# Binder variants against a T5orf172 domain-containing protein

The target is a T5orf172 domain-containing protein from Pseudomonadota.

Target sequence: MSFDYERRGGFIYFIQESELRNIKIGFTSSHPEKRLRSLACGNSQELKIIGLKIDSKPLEAKLHKRFGDLHVRNEWYRPGEELMAYIDRLEYGSAFEEELQQFVKVPGR

Starting binder sequence: SIYFIVLEGFMKYMTKKEDEKLRKLLENKKYDEAQEFLLELAIPIIKKLAKESDDPEAFLKKFSKRKLKRIAKMAKDFFRVKFEDLLQ

Backbone model:
């Protein structure tokens, strides 16, 4: 009846920050919105999911290698042409926007 | 979002028989049929989720025919990937 959330299948997410516009490429086997809120607590900028790919964790590693020339720090990437084109071609990309593209603010302190 | 709430609903409320049917469809790579099956299941599952919500009428109003089709497609992709992960 339930699938194992700890397995390698799930969501590869693309999360963009509001000011510097860099994009985090990550993976979660659970809810991407839960991951977004967790990241927002540790980030001074507003964050928005701009794309999702339903796939396995090994693809995340391949994407980090593929977009290595855009790497900034940790798992963050510059919004270069090749990365934005990849995201725009996703089935759950910018065309999915009403449900995914609201920036999540850090709760007031 | 309603997409992830319903996806969880599939995992919580699918019967053993329905799970077996879905697995057979995915095993045989009948992805369009799996998507149609999940679309059919979405209605009763959304009704169960509505009964769990604070305002069932407001909950049900969030769903359109277009959103149901999108939910079914996302669910099919999610279960396909989860099933393939188990075979490794």
């Amino acid at each position: 009846m339930s699938f194992d959330y700890e397995r390698r299948g799930g969501f590869i997410y693309f999360i963009q920050e509001s000011e510097l516009r860099n994009i985090k490429i990550g993976f979660t086997s659970s809810h991407p919105e839960k991951r977004l809120r967790s990241l927002a607590c540790g980030n001074s900028q507003e964050l928005k999911i701009i794309g999702l790919k339903i796939d396995s964790k090994p693809l995340e590693a391949k994407l980090h290698k593929r977009f290595g020339d855009l790497h900034v720090r940790n798992e963050w990437y510059r919004p270069g042409e090749e990365l934005m084109a990849y995201i725009d071609r996703l089935e759950y990309g910018s065309a999915f926007e009403e449900e995914l593209q609201q920036f999540v603010k850090v709760p007031g302190r | 979002s309603i997409y992830f709430i319903v996806l969880e609903g599939f995992m919580k409320y699918m019967t053993k028989k329905e799970d077996e049917k879905l697995r057979k469809l995915l095993e045989n790579k009948k992805y369009d049929e799996a998507q149609e099956f999940l679309l059919e299941l979405a209605i009763p599952i959304i009704k169960k989720l509505a009964k769990e919500s604070d305002d069932p009428e407001a909950f049900l109003k969030k769903f359109s025919k277009r959103k149901l089709k999108r939910i079914a497609k996302m669910a099919k992709d999610f279960f396909r990937v989860k099933f393939e992960d188990l075979l490794q």

Nothing here is measured in a lab: every structure and every call on an effect comes from a prediction model.

## M11Q + R23F + D85A

Predicted binding is much stronger, and this variant becomes the running best. Binder Q11 trades methionine's packing on target Y5 for a hydrogen bond to target D4. F23 replaces arginine with an aromatic partner for target F3. A85 gives up aspartate's hydrogen bonds to the target backbone at R8 and G9, but lies against target E6 and R8, while binder K82 also reaches E6. Removing a negative charge near E6 may help, though the three replacements share the credit.

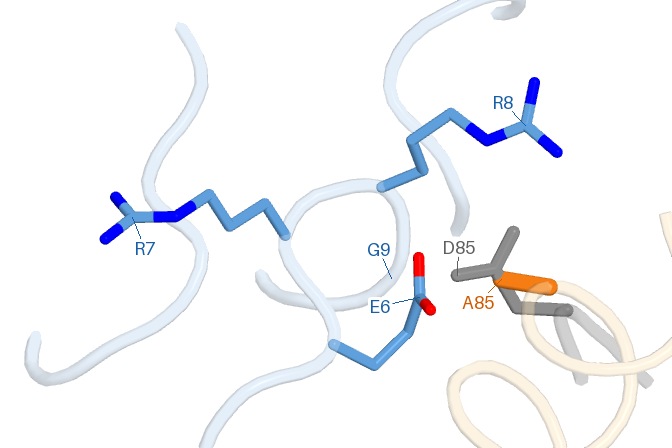
D85A beside target E6, R7, R8 and G9, with the old side chain gray, the new one orange and target residues blue. Here and below, any dashes link polar atoms that lie close in one sampled model; the text counts only contacts that most of the models share.

## D19F + K82Q

The pair comes out far behind in the prediction and is dropped. Binder K82 donates hydrogen bonds to the target backbone at E6, G9 and S29, whereas the shorter, neutral glutamine keeps only the bond to G9. Binder F19 reaches target F3 but gives up aspartate's hydrogen bond to target M1. The thinner network at 82 is a plausible cause.

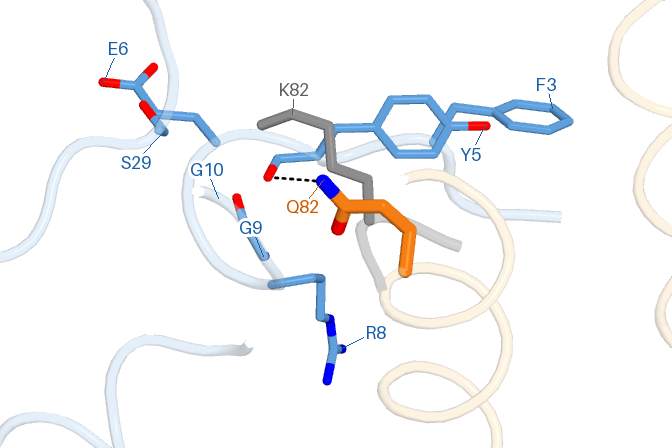
K82Q among target F3, Y5, E6, R8, G9, G10 and S29.

## Y3M + F4S + F23M

By the model, this variant is far less likely to bind, and it is set aside. It cannot be placed reliably on the target. Three binder rings disappear: Y3 from target F96 and E99, F23 from target F3, and F4 from a broad patch including target F11, P32 and L52. Small, polar serine seems particularly ill suited to covering that patch.

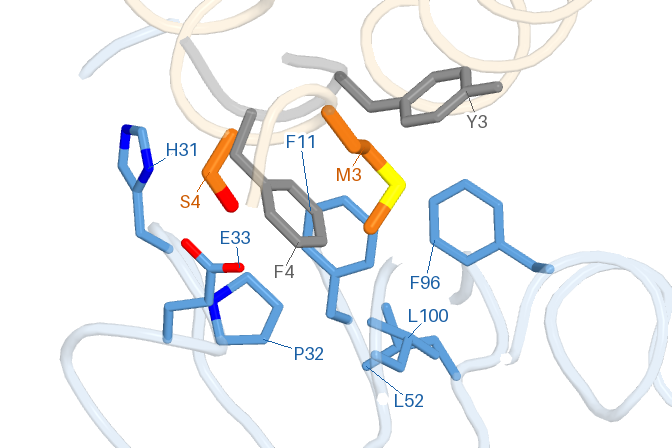
F4S and Y3M, laid onto the earlier design's pose, near target F11, P32, L52, F96 and L100.

## I2M + F4M

These replacements are predicted to be neutral, so the running best stays. Binder position 2 only grazes target E99 with either side chain. Binder M4 keeps phenylalanine's contacts with target F11, P32 and E33 but loses H31, L52 and L100. A flexible hydrophobic chain apparently covers enough of this site.

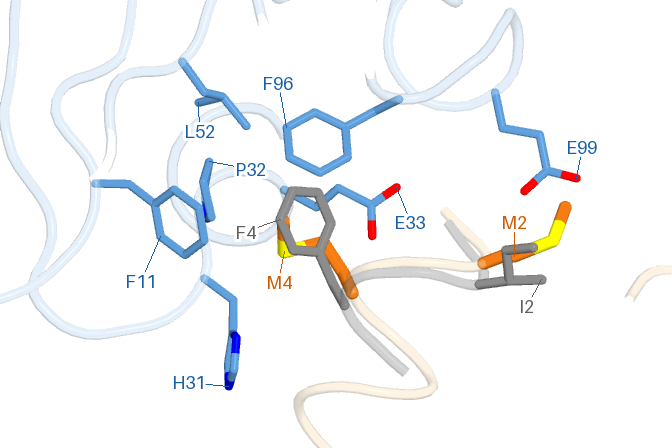
F4M and I2M with target F11, P32, E33, L52 and E99.

## M74Q + A85P + L86E

Predicted binding is far weaker, with no dependable pose, and nothing is kept. Binder Q74 puts a polar amide where methionine lay against target Y92 and F96. P85 removes a backbone hydrogen-bond donor and may distort binder helix 5. E86 brings an acid to where leucine touched target F3 and E6. Any of these could be responsible.

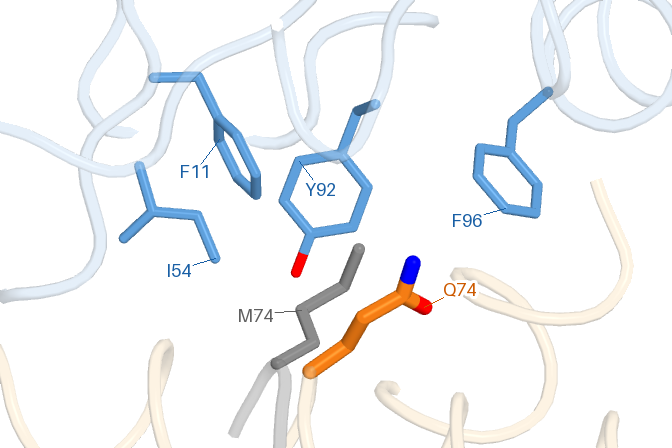
M74Q near target F11, I54, Y92 and F96.

## F4L + L7G

This pair is predicted to be strongly deleterious and is discarded. The model finds no convincing arrangement of the two chains. In the running best, binder F4 and L7 both cover target F11, on a strand. Leucine is smaller than phenylalanine, and glycine has no side chain and favors helices poorly, so both the packing and binder helix 1 may suffer.

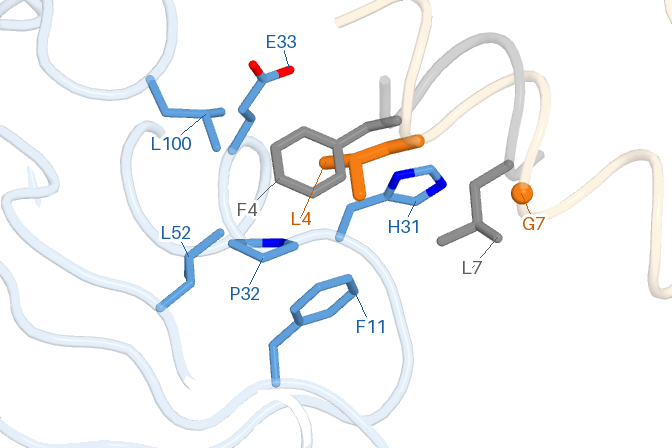
F4L and L7G near target F11, H31, P32, E33, L52 and L100.

## L7Q + K73G + A85H

The variant falls far behind in the prediction, its placement is uncertain, and the running best stands. Binder Q7 turns a hydrophobic partner of target F11 polar. G73 removes the lysine that forms a salt bridge with target E91. H85 puts a ring where alanine sits against target E6 and R8. Their separate costs are unknown.

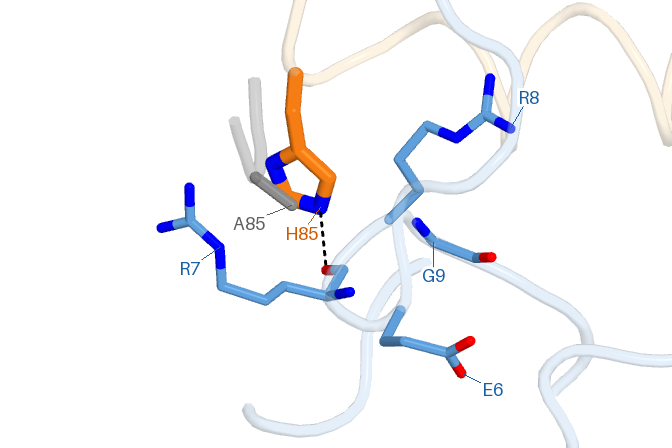
A85H beside target E6, R7, R8 and G9.

## F23R + A85D

Restoring these two starting residues is predicted to be very harmful, so F23 and A85 stay. Binder R23 still touches target F3. D85 regains a hydrogen bond to the backbone of target G9, but both it and binder K82 lose contact with target E6, consistent with repulsion between the acids. Since Q11 is still present, the earlier gain appears to depend on F23, A85 or both.

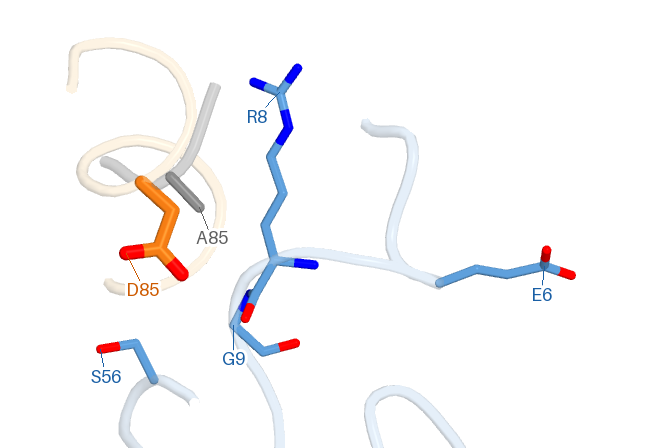
A85D beside target E6, R8, G9 and S56.

## S1L + A85T

By the model, binding becomes much less likely, and neither replacement is kept. Binder S1 makes a backbone hydrogen bond to target E33, whereas L1 merely brushes target E33, E99 and L100. Binder T85 has only glancing contacts in place of alanine's packing on target E6 and R8, and binder K82 again loses E6. Loosening at both ends of the binder may explain the drop.

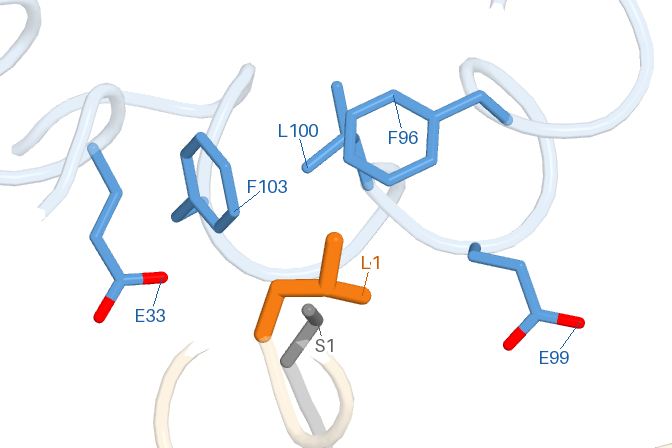
S1L near target E33, F96, E99, L100 and F103.

## F78Y + F83I

Predicted binding is stronger, making this the running best. Binder Y78 keeps phenylalanine's packing on target G10 and F11, and adds a hydrogen bond to the backbone of target S29. Binder I83 still meets target F3, and A85 gains a backbone hydrogen bond to target R8. The added tyrosine hydroxyl is an attractive explanation, since it leaves the ring's packing intact, but it is not tested alone.

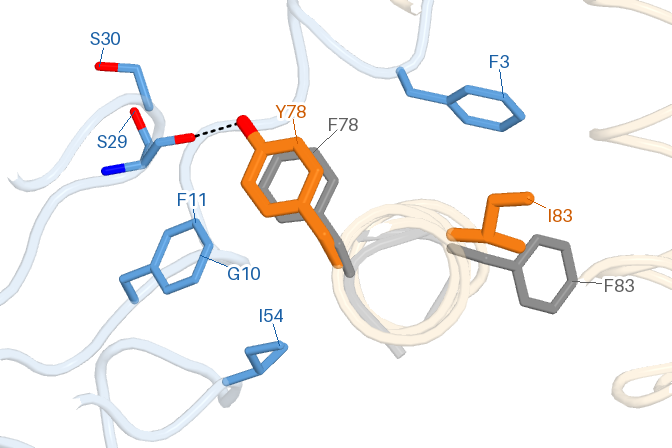
F78Y and F83I with target F3, G10, F11 and S29.

## Q11M + K82L

The prediction puts this variant far behind, and it is not carried forward. Binder position 11 moves from target D4 back to Y5. L82 touches target F3 and R8, but its side chain cannot replace lysine's hydrogen bonds to the target backbone at E6, G9 and S29. Binder Y78 also loses its bond to S29. As with K82Q, the loss suggests that this site needs lysine's long reach and charged tip.

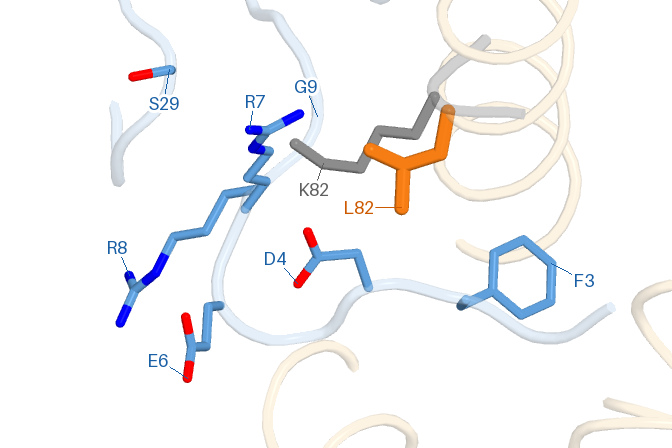
K82L among target F3, E6, R8, G9 and S29.

## E20D + A85V

The pair is predicted to be harmless but brings no gain, leaving the running best unchanged. Binder position 20 has no lasting target contact with either acid. V85 packs against target E6 and R8 as alanine does, though without the backbone hydrogen bond. Valine is about as large as threonine, so bulk alone is unlikely to explain the result of S1L + A85T.

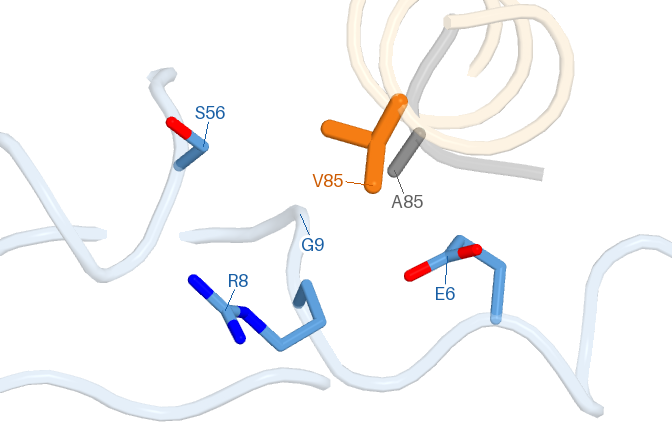
A85V beside target E6, R8, G9 and S56.

## M74F + I83V

This variant comes out ahead in the prediction and becomes the running best. Binder M74 touches target F11, Y92 and F96. Phenylalanine keeps F11 and Y92 and, in place of F96, reaches the target strand residues L52 and I54, probably filling this hydrophobic patch better. Binder V83 retains the contact with target F3, and binder K67 gains a salt bridge to target E99, which may also contribute.

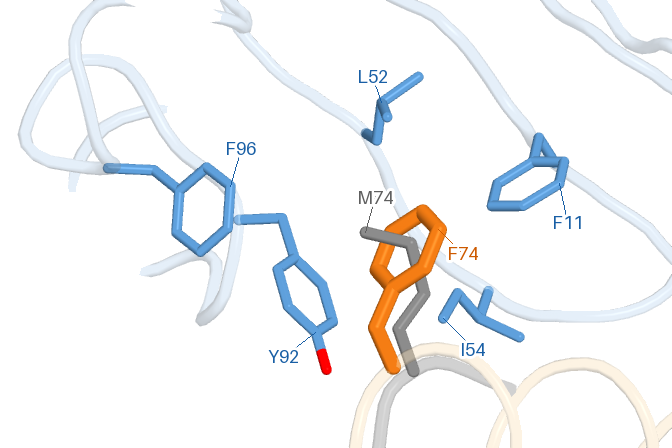
M74F among target F11, L52, I54, Y92 and F96.

## K67E + R70M + F74I

These replacements are predicted to be highly deleterious and are dropped. No trustworthy pose emerges. Binder E67 puts an acid where lysine paired with target E99, and M70 removes another positive charge from beside target F96. Binder I74 replaces the ring spanning target F11, L52, I54 and Y92 with a shorter, branched chain. Charge mismatch and poorer packing are both plausible causes.

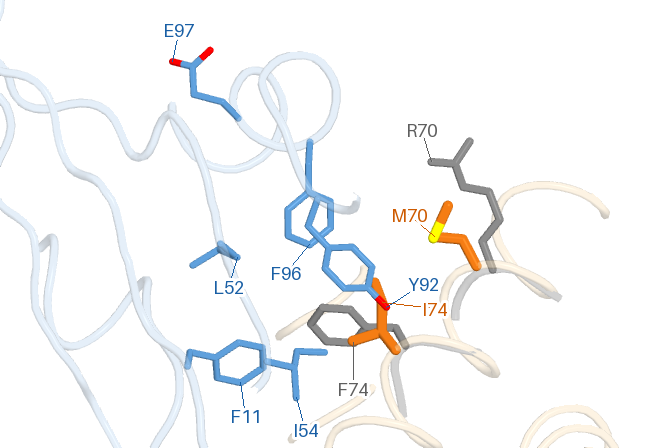
F74I and R70M near target F11, L52, I54, Y92, F96 and E97.

## M14E + F23N

Predicted binding is much weaker, so the running best holds. Binder M14 hardly reaches target M1, and E14 gains a backbone-to-backbone hydrogen bond there. However, the short, polar N23 gives up phenylalanine's packing on target F3, and binder K82 loses that ring too. Leaving target F3 less covered probably outweighs the new bond.

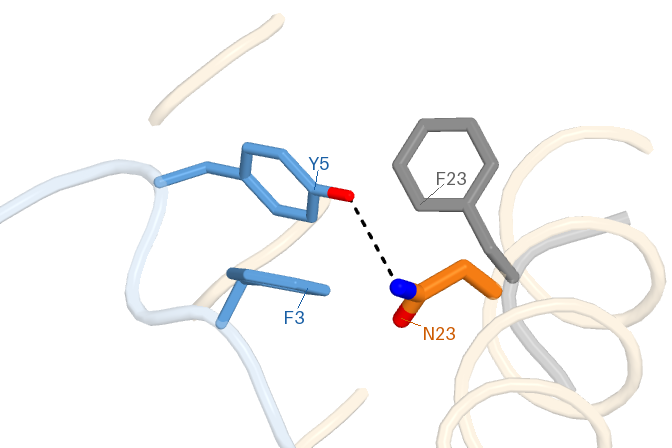
F23N near target F3 and Y5.

## Y3Q + D19N + A85S

The combination is predicted to be beneficial and becomes the running best. Binder Q3 keeps tyrosine's contact with target F96, adds L100 and hydrogen-bonds to target E97. Nearby, binder S1 also bonds to E97, while K67 exchanges its salt bridge to target E99 for a hydrogen bond to the L100 backbone. Binder N19 loses aspartate's bond to target S2. S85 keeps the backbone bond to target R8 and packs on E6 and R8. A closer fit around target E97 and L100 may account for the gain, though no replacement is isolated.

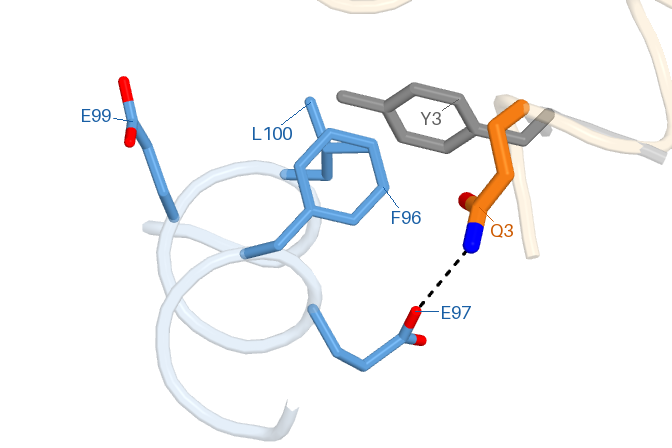
Y3Q with target F96, E97, E99 and L100.

## F4I + L22R + R70Y

The model makes this variant far less likely to bind, with no reliable placement, and it is discarded. Binder I4 removes the ring from target F11, P32, E33 and L52. R22 puts a charge where leucine packs against target F3, and Y70 cannot form arginine's salt bridge with target E99. All three disturb existing contacts, so the cause remains open.

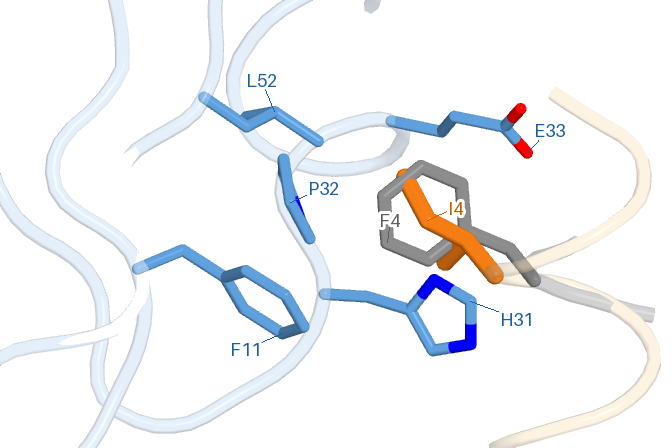
F4I near target F11, H31, P32, E33 and L52.

## The final design

The overall best carries Y3Q + M11Q + D19N + R23F + M74F + F78Y + F83V + D85S relative to the start. Its predicted binding is much stronger, and its interface is modelled with confidence.

Final binder sequence: SIQFIVLEGFQKYMTKKENEKLFKLLENKKYDEAQEFLLELAIPIIKKLAKESDDPEAFLKKFSKRKLKRIAKFAKDYFRVKVESLLQ

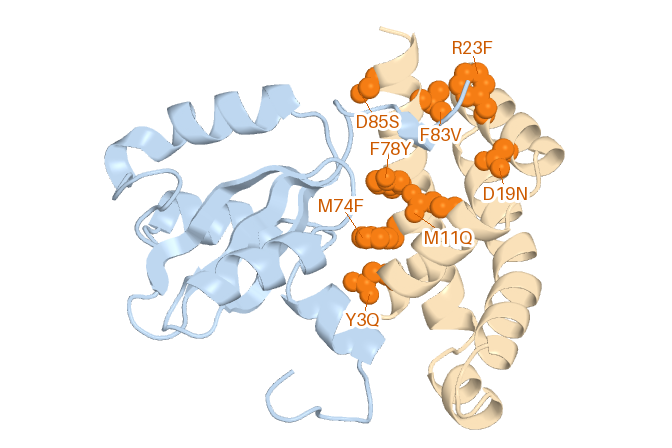
The whole final complex, with the target pale blue, the binder pale orange and side chains that differ from the start as orange spheres.

## What this target wants from a binder

The predictions favor hydrophobic cover for two target sites, although most evidence comes from combined replacements. Binder F4, L7, F74 and Y78 surround target F11, with F74 extending to target L52, I54, Y92 and F96. Methionine appears tolerable at binder position 4. Target F3 is covered by binder L22, F23, F79 and V83, and position 83 need not be aromatic.

Around these sites, the favored designs offer hydrogen-bond donors and positive charges. Binder K82 bonds to the target backbone at E6, G9 and S29, and Y78 also reaches S29. Binder S1 and Q3 engage target E97, while R70 and K73 pair with target E99 and E91. Binder position 85 suits a small, uncharged residue such as alanine or serine, with valine also tolerated.

The predictions argue against replacing binder K82, putting an acid at 85 beside target E6, or stripping positive charges from helix 5. They also disfavor variants that put polar residues at binder positions 4, 7, 22, 23 or 74, or glycine or proline in the contacting helices.